# A minibinder interface on the LktB peptidase C39 domain

A helical methionine stands out at this site, offering aromatic side chains both a packing surface and a backbone hydrogen bond. It belongs to the target, the peptidase C39 domain of the leukotoxin translocation ATP-binding protein LktB from Mannheimia haemolytica. All structures and outcomes here are computed predictions, with no experimental check.

Target sequence: MEANHQRNDLGLVALTMLAQYHNISLNPEEIKHKFDLDGKGLSLTSWLLAAKSLALKAKHIKKEISRLHLVNLPALVWQDNGKHFLLVKVDTDNNRYLTYNLEQDAPQILSQDEFEACYQGQLILV

Starting 66-residue minibinder: MKPREIEETKQEAREGKEAFVRIIAARPNQGLGTLYSLYRAFWFYMNALIRLFDAGVFFEELERLF

Co-folded model of the target and the binder:
């Protein structure tokens, strides 16, 4: 049952990771049952409601790349196609982005061009 | 960061990754305690990588820890 959690809902995986970063444990199956209303993964609205239910102060924002050094990280980069990833650090001197690829389950360092190719301008700050 | 601190942090990243991979390989049907340990190891690993990234370690060296 748990074997496919990484492939089914990257938003839920990210919520679990970010909650743990803030010392909040959650039961992913309980969150899914309460908030994944159509079984297709957490919508943006449901993600924010789930975070609120855990007492996580989450905020969805739009932020241009040039300003990402100003936000608190780690944050969730929200992707309309569901292929969300974590942004954990920005190196503005070298235009490098330390990310965690939730789909591949591995860290990545993205160049400016690679980051621009995938970043859609949306973040959830926690 | 001093060279000794960089090498110590690289070792922390290796240990954190090994712990994370080991917990994933265990059967995670042990409930919330297993998930807690899993993501605690995850952030121990990632925080070591973040410190190396901030210290300016060459990205090829850092990527060997991925």
């Amino acid at each position: 049952m748990e074997a496919n959690h990484q492939r089914n809902d990257l938003g839920l995986v990210a919520l679990t990771m970010l909650a743990q970063y803030h010392n909040i444990s959650l039961n992913p199956e309980e969150i899914k049952h309460k908030f994944d209303l159509d079984g297709k993964g957490l919508s943006l609205t449901s993600w924010l409601l789930a975070a609120k239910s855990l007492a996580l102060k989450a905020k969805h924002i739009k932020k241009e790349i040039s300003r990402l050094h100003l936000v608190n990280l780690p944050a969730l980069v929200w992707q309309d196609n569901g292929k969300h990833f974590l942004l954990v650090k920005v190196d503005t001197d070298n235009n490098r982005y330390l990310t965690y690829n939730l789909e591949q389950d591995a860290p990545q360092i993205l160049s400016q061009d690679e980051f621009e190719a995938c970043y859609q301008g949306q973040l959830i700050l926690v | 960061m001093k060279p000794r601190e960089i090498e110590e942090t690289k070792q922390e990243a290796r240990e954190g990754k090994e712990a994370f991979v080991r917990i994933i390989a265990a059967r995670p049907n042990q409930g919330l305690g297993t998930l807690y340990s899993l993501y605690r190891a995850f952030w121990f690993y990632m925080n070591a990588l973040i410190r190396l990234f901030d210290a300016g370690v060459f990205f090829e060296e850092l990527e060997r820890l991925f």

Each mutant is built on and compared with the current lead, initially the starting design. Residues belong to the binder unless labelled as the target's.

## The central helix and its neighbours

The first mutant combines L32K and F53L. Loop residue L32 touches target N27, while F53, on the central helix 2, lies against target K89, D91, R96, L98 and I109. Once both mutations are in the sequence, predicted affinity is about unchanged, and the lead stays. K32 has no steady partner, but L53 still meets target K89 and L98, suggesting that a smaller hydrophobic residue can serve here.

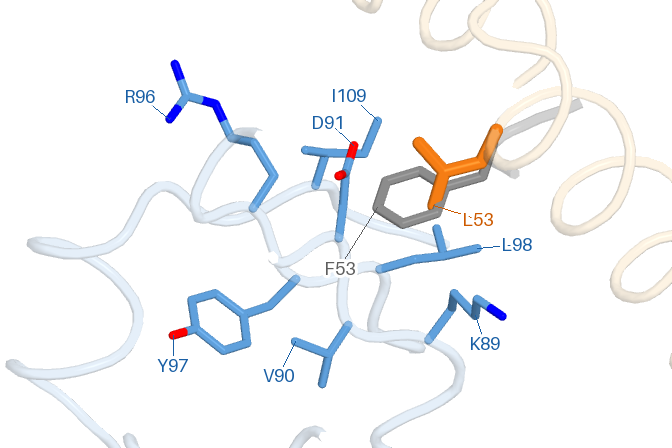
F53L beside target K89, R96 and L98, with the old side chain gray, the new one orange and target residues blue. Only one of the repeated predictions is pictured each time, with dashes for its possible hydrogen bonds; the text counts only contacts that most of the models share.

Y36A, F42M, Y45W and I50A all lie on helix 2. Y36 touches target Q20, F42 target M17 and Y100, Y45 target P107, and I50 target V88 and K89. Scoring this mutant suggests better binding, and it becomes the current lead. M42 and W45 keep their predecessors' partners, while both alanines lose contact area. F20 now reaches target D105, R40 target Q20, and M46 target L98. The helix may seat better, though no single mutation can be credited.

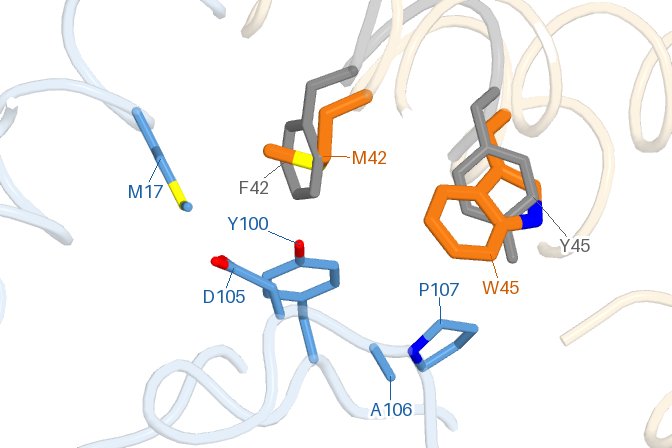
F42M and Y45W beside target M17, Y100 and P107.

The next mutant carries F20I, L32I, L35H and L49V. F20 touches target D105, L32 target N27, L35 target T16 and P28, and L49 target P107. If these mutations are made, binding is predicted to be poorer. I32 adds target L26, but I20 loses its partner, H35 keeps only target P28, and V49 moves to target L98. Reduced hydrophobic packing may be responsible.

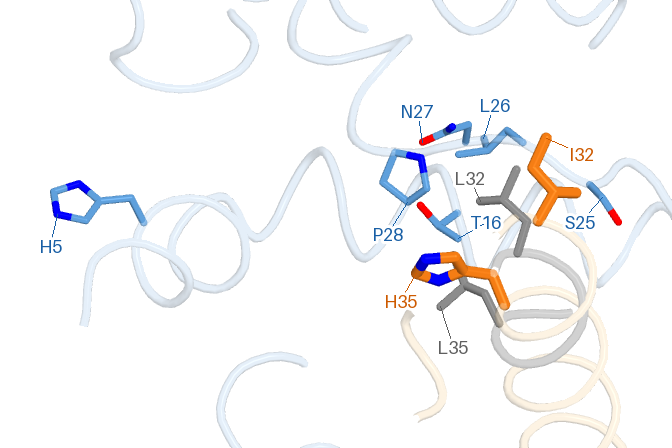
L35H and L32I near target T16, L26, N27 and P28.

## Facing the target's strands

R27L, L35M, N47M and F53N come together. R27 and N47 only graze target N4 and Y21, respectively, and L35 meets target T16 and P28. F53 spreads over the strand surface around target K89 and L98, with a backbone hydrogen bond to target R96. One would expect this mutant to bind far more weakly than the current lead. No reliable complex emerges, so its contacts are unknown, but polar asparagine is plausibly a poor substitute for the ring at 53.

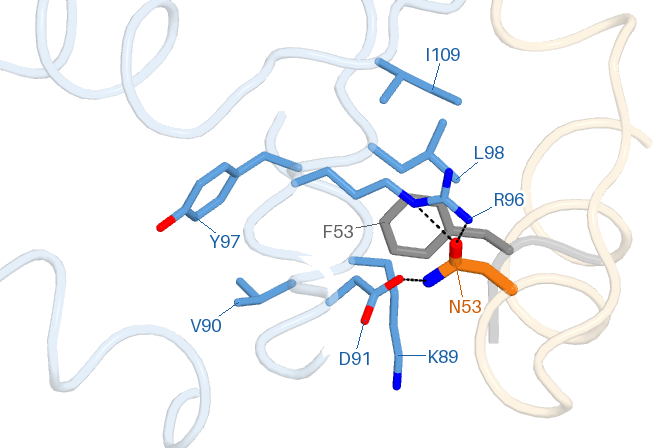
F53N with target K89, R96, L98 and I109.

A36H and F53D replace an alanine that skims target Q20 and S25, and the same strand-facing phenylalanine. In essence, the pair pushes predicted binding sharply downward. The binder again cannot be placed with confidence. Burying a carboxylate where a ring sat is probably costly, although H36 may contribute.

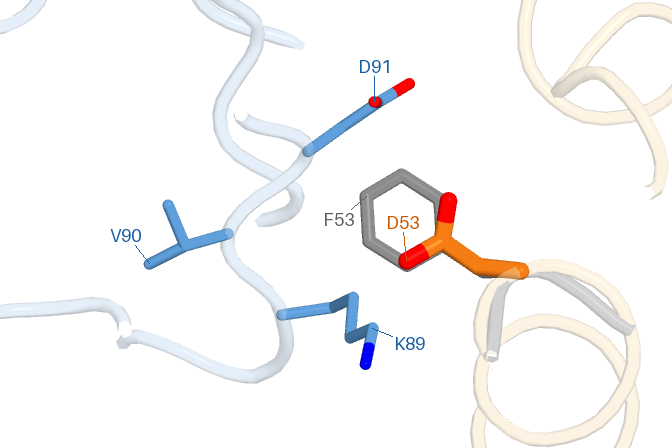
F53D near target K89, V90 and D91, with the old binder laid onto the new pose.

Another mutant combines P28Q, W45Y, V57E and L62V. Binder P28 has no steady partner, W45 touches target P107, the V57 backbone hydrogen-bonds to target R96, and L62, on helix 3, meets target I109. With these mutations in place, the binder is predicted to hold the target more loosely. Y45 keeps target P107, but E57 loses the hydrogen bond, and both V62 and F59 leave target I109. Valine may be too short to keep helix 3 seated.

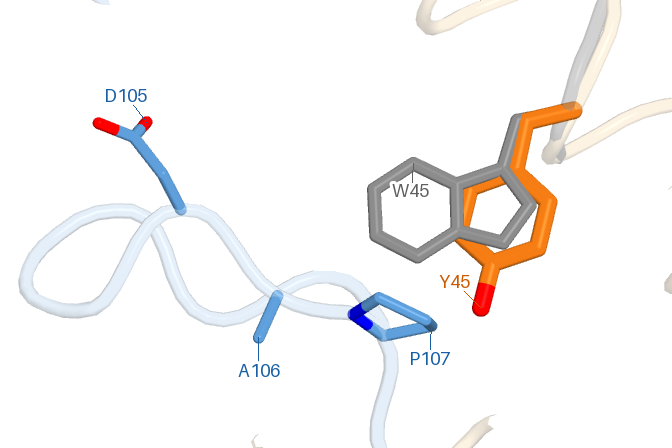
W45Y beside target D105, A106 and P107.

L32K and F53L return alongside M46L and F59T. L32 touches target N27, F53 the strand surface, F59 target I109, and M46 target V88, L98, Y100 and P107. Once these are in the sequence, affinity is expected to stay about level, so the lead is retained. L46 and L53 cover less surface, and D54 loses its salt bridge to target K89. T59 gains a hydrogen bond to target R96, which may compensate.

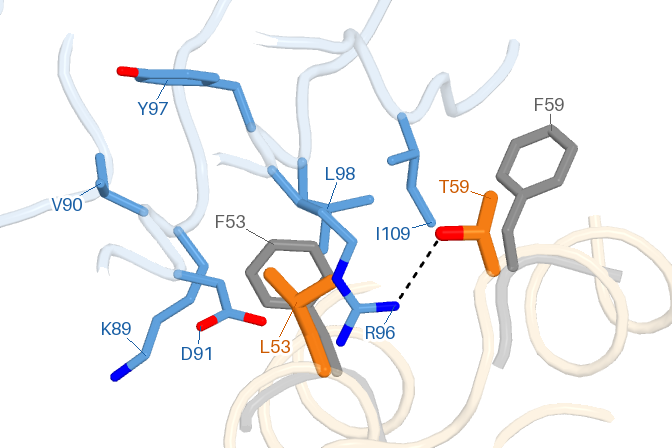
F53L and F59T beside target K89, D91, R96 and I109.

## Around target M17 and Q20

W43I accompanies F53I, D54Q and G56Y. W43 hydrogen-bonds to the backbone of target M17 and nestles among target M17, Y21, P74 and L86. F53 covers the strands, D54 pairs with target K89, and G56 grazes target R96. Scoring the set suggests much poorer binding. No dependable pose results. Isoleucine lacks the indole's breadth and hydrogen-bond donor, a plausible cause that cannot be separated from the other mutations.

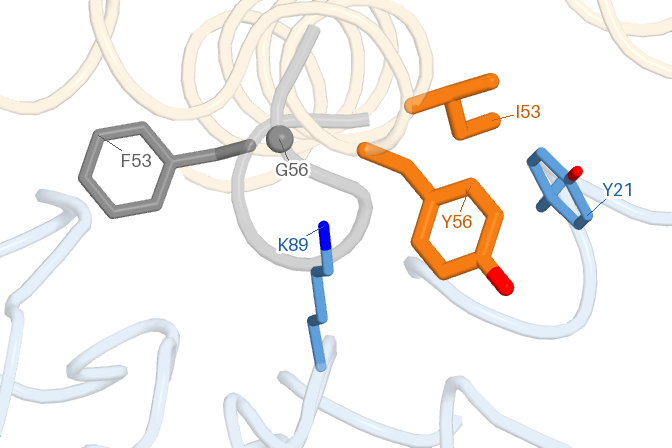
F53I and G56Y with target Y21 and K89, with the old binder laid onto the new pose.

R40F and L62V alter residues touching target Q20 and I109, respectively. If both are made, binding is expected to be far poorer. F40 still meets target Q20, but V62 has no steady contact, F59 leaves target I109 and F66 leaves target Q108. New helix 1 contacts with target D105 apparently cannot compensate. Helix 3 loses similar contacts in both L62V mutants, which implicates that mutation without isolating it.

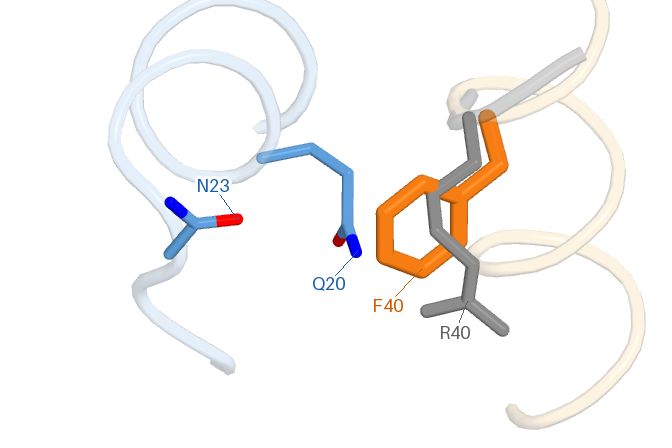
R40F beside target Q20 and N23.

W43I next appears with P28L, L35S and G56A. W43 sits against target M17 and L35 against target T16 and P28, whereas binder P28 and G56 make little or no contact. One would expect much weaker binding than from the current lead. The binder's placement is uncertain, and removing large hydrophobic side chains at 35 and 43 is a likely reason.

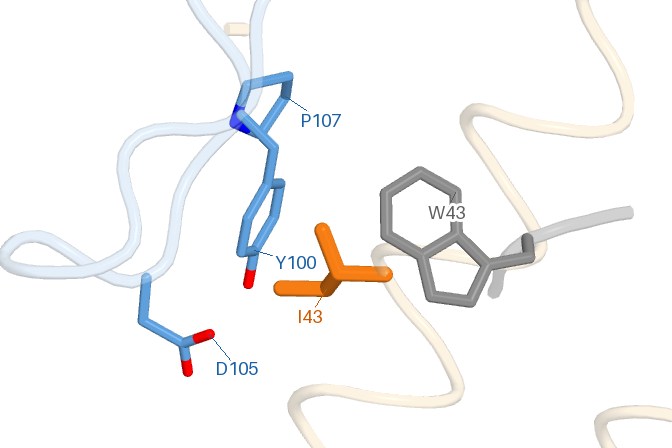
W43I with target Y100, D105 and P107, with the old binder laid onto the new pose.

## Helix 1 and the interface rim

I24K and F58P change a helix 1 residue without a steady partner and a loop residue that brushes target R96. In essence, they nudge predicted binding slightly upward, and this mutant becomes the current lead. K24 forms a salt bridge with target D105 while P58 remains peripheral, so charge pairing is the likelier explanation.

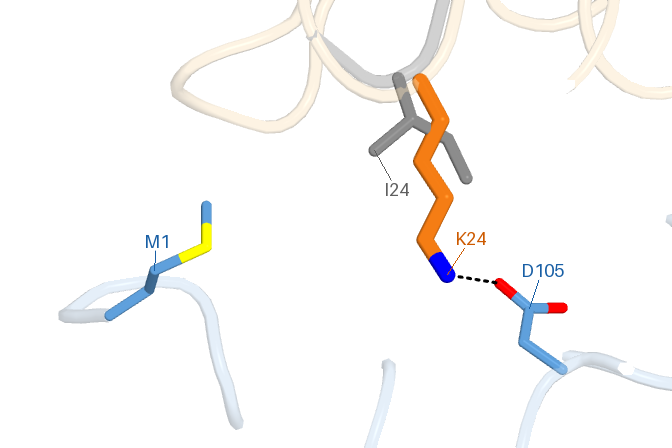
I24K with target M1 and D105.

Q30N, L32V, R40S and M42I follow. Q30 has no lasting contact, L32 touches target N27, R40 target Q20, and M42 target M17 and Y100. With this set in place, the binder is predicted to bind about as before, and the lead stays. N30 reaches target M1, V32 keeps target N27, S40 hydrogen-bonds to target Q20, and I42 loses target M17. Small gains and losses may cancel.

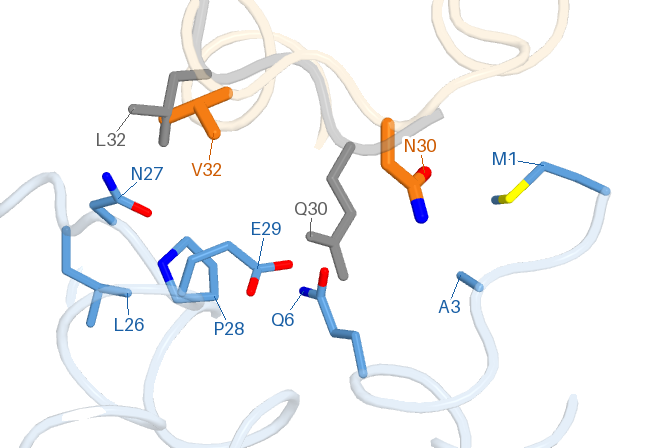
Q30N and L32V near target M1, N27 and P28.

The next set is K2T, F20Y, P28A and D54Q. K2 has no steady partner, F20 rests on target D105, binder P28 grazes target M1, and D54 forms a salt bridge with target K89. Once these are in the sequence, predicted affinity is higher, making this the current lead. Y20 adds a hydrogen bond to target D105, Q54 touches target K89 without the salt bridge, and T2 and A28 make no steady contact. The tyrosine hydroxyl is a plausible contributor, though it is not tested alone.

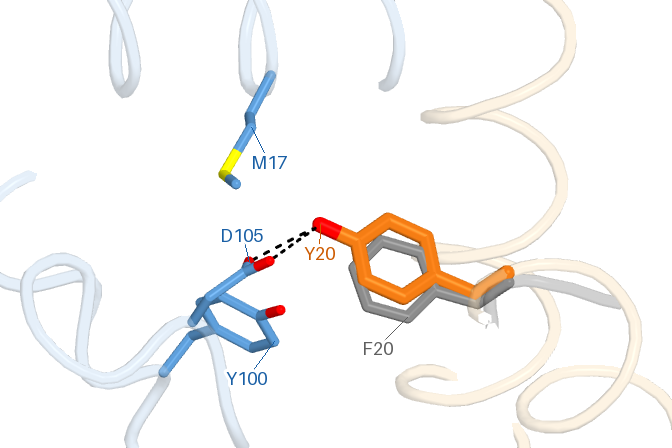
F20Y beside target M17, Y100 and D105.

## Along helix 2

L35T, A50Y, F53E and F66W span the interface. L35 touches target T16 and P28, A50 skims target V88 and L98, F53 covers the strands, and F66 meets target P107, Q108 and I109. Scoring this mutant suggests far poorer binding. The pose shifts: Y50 reaches target P74 and V88, E53 pairs with target K89 but abandons the other strand residues, and K24 loses its salt bridge. Added bulk and a charge at 53 may together displace the binder.

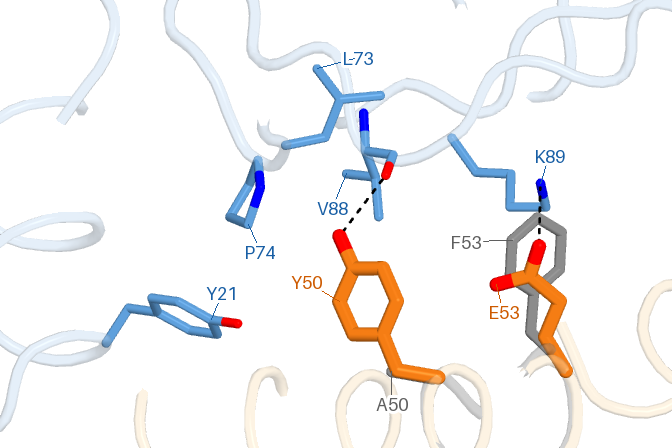
F53E and A50Y near target P74, V88 and K89, with the old binder laid onto the new pose.

Another mutant carries K24H, A36N, Y39L and M42I. K24 pairs with target D105, A36 skims target Q20 and S25, Y39 touches target T16, M17 and Q20, and M42 meets target M17 and Y100. If these mutations are made, predicted binding is comparable, and the lead is kept. L39 and I42 lose target M17, and H24 and Y20 lose target D105. N36 hydrogen-bonds to target S25, but the contacts do not fully explain this tolerance.

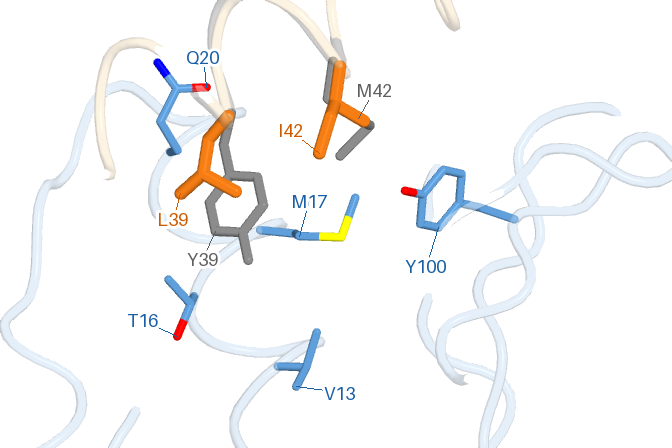
Y39L and M42I beside target T16, M17, Q20 and Y100.

## The whole interface

The best design overall carries K2T, F20Y, I24K, P28A, Y36A, F42M, Y45W, I50A, D54Q and F58P. Its interface is confidently modelled, and its predicted binding is far better than that of the start.

Final sequence: MTPREIEETKQEAREGKEAYVRIKAARANQGLGTLASLYRAMWFWMNALARLFQAGVPFEELERLF

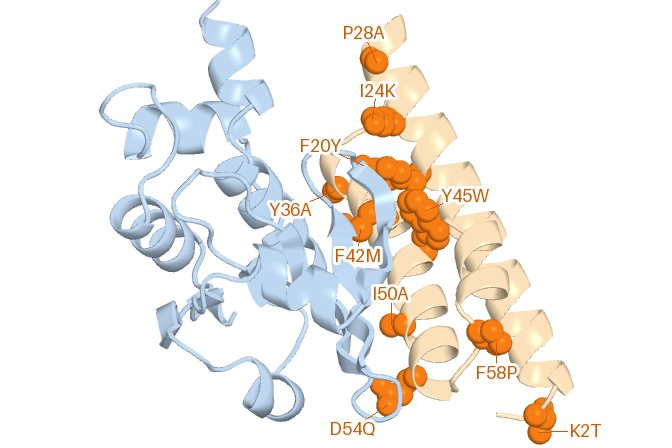
The final complex, with the target pale blue, the binder pale orange and side chains that differ from the start as orange spheres.

The predictions favor a hydrophobic central helix, with tryptophan at 43 against target M17 and phenylalanine or leucine at 53 on the strands. L35, M46 and L49 extend that surface, while L62 and F66 cover the stretch from target P107 to I109. At the rim, they favor a hydrogen-bonding tyrosine at 20 and, slightly, a positive charge at 24 beside target D105, though neither contact appears essential. Alanine suffices at 36 and 50, positions 32 and 42 accept several side chains, and 54 needs no charge. Because mutations come in groups, these assignments remain inferences. The predictions disfavor polar or acidic residues at 53, isoleucine at 43, valine at 62 and polar replacements at 35.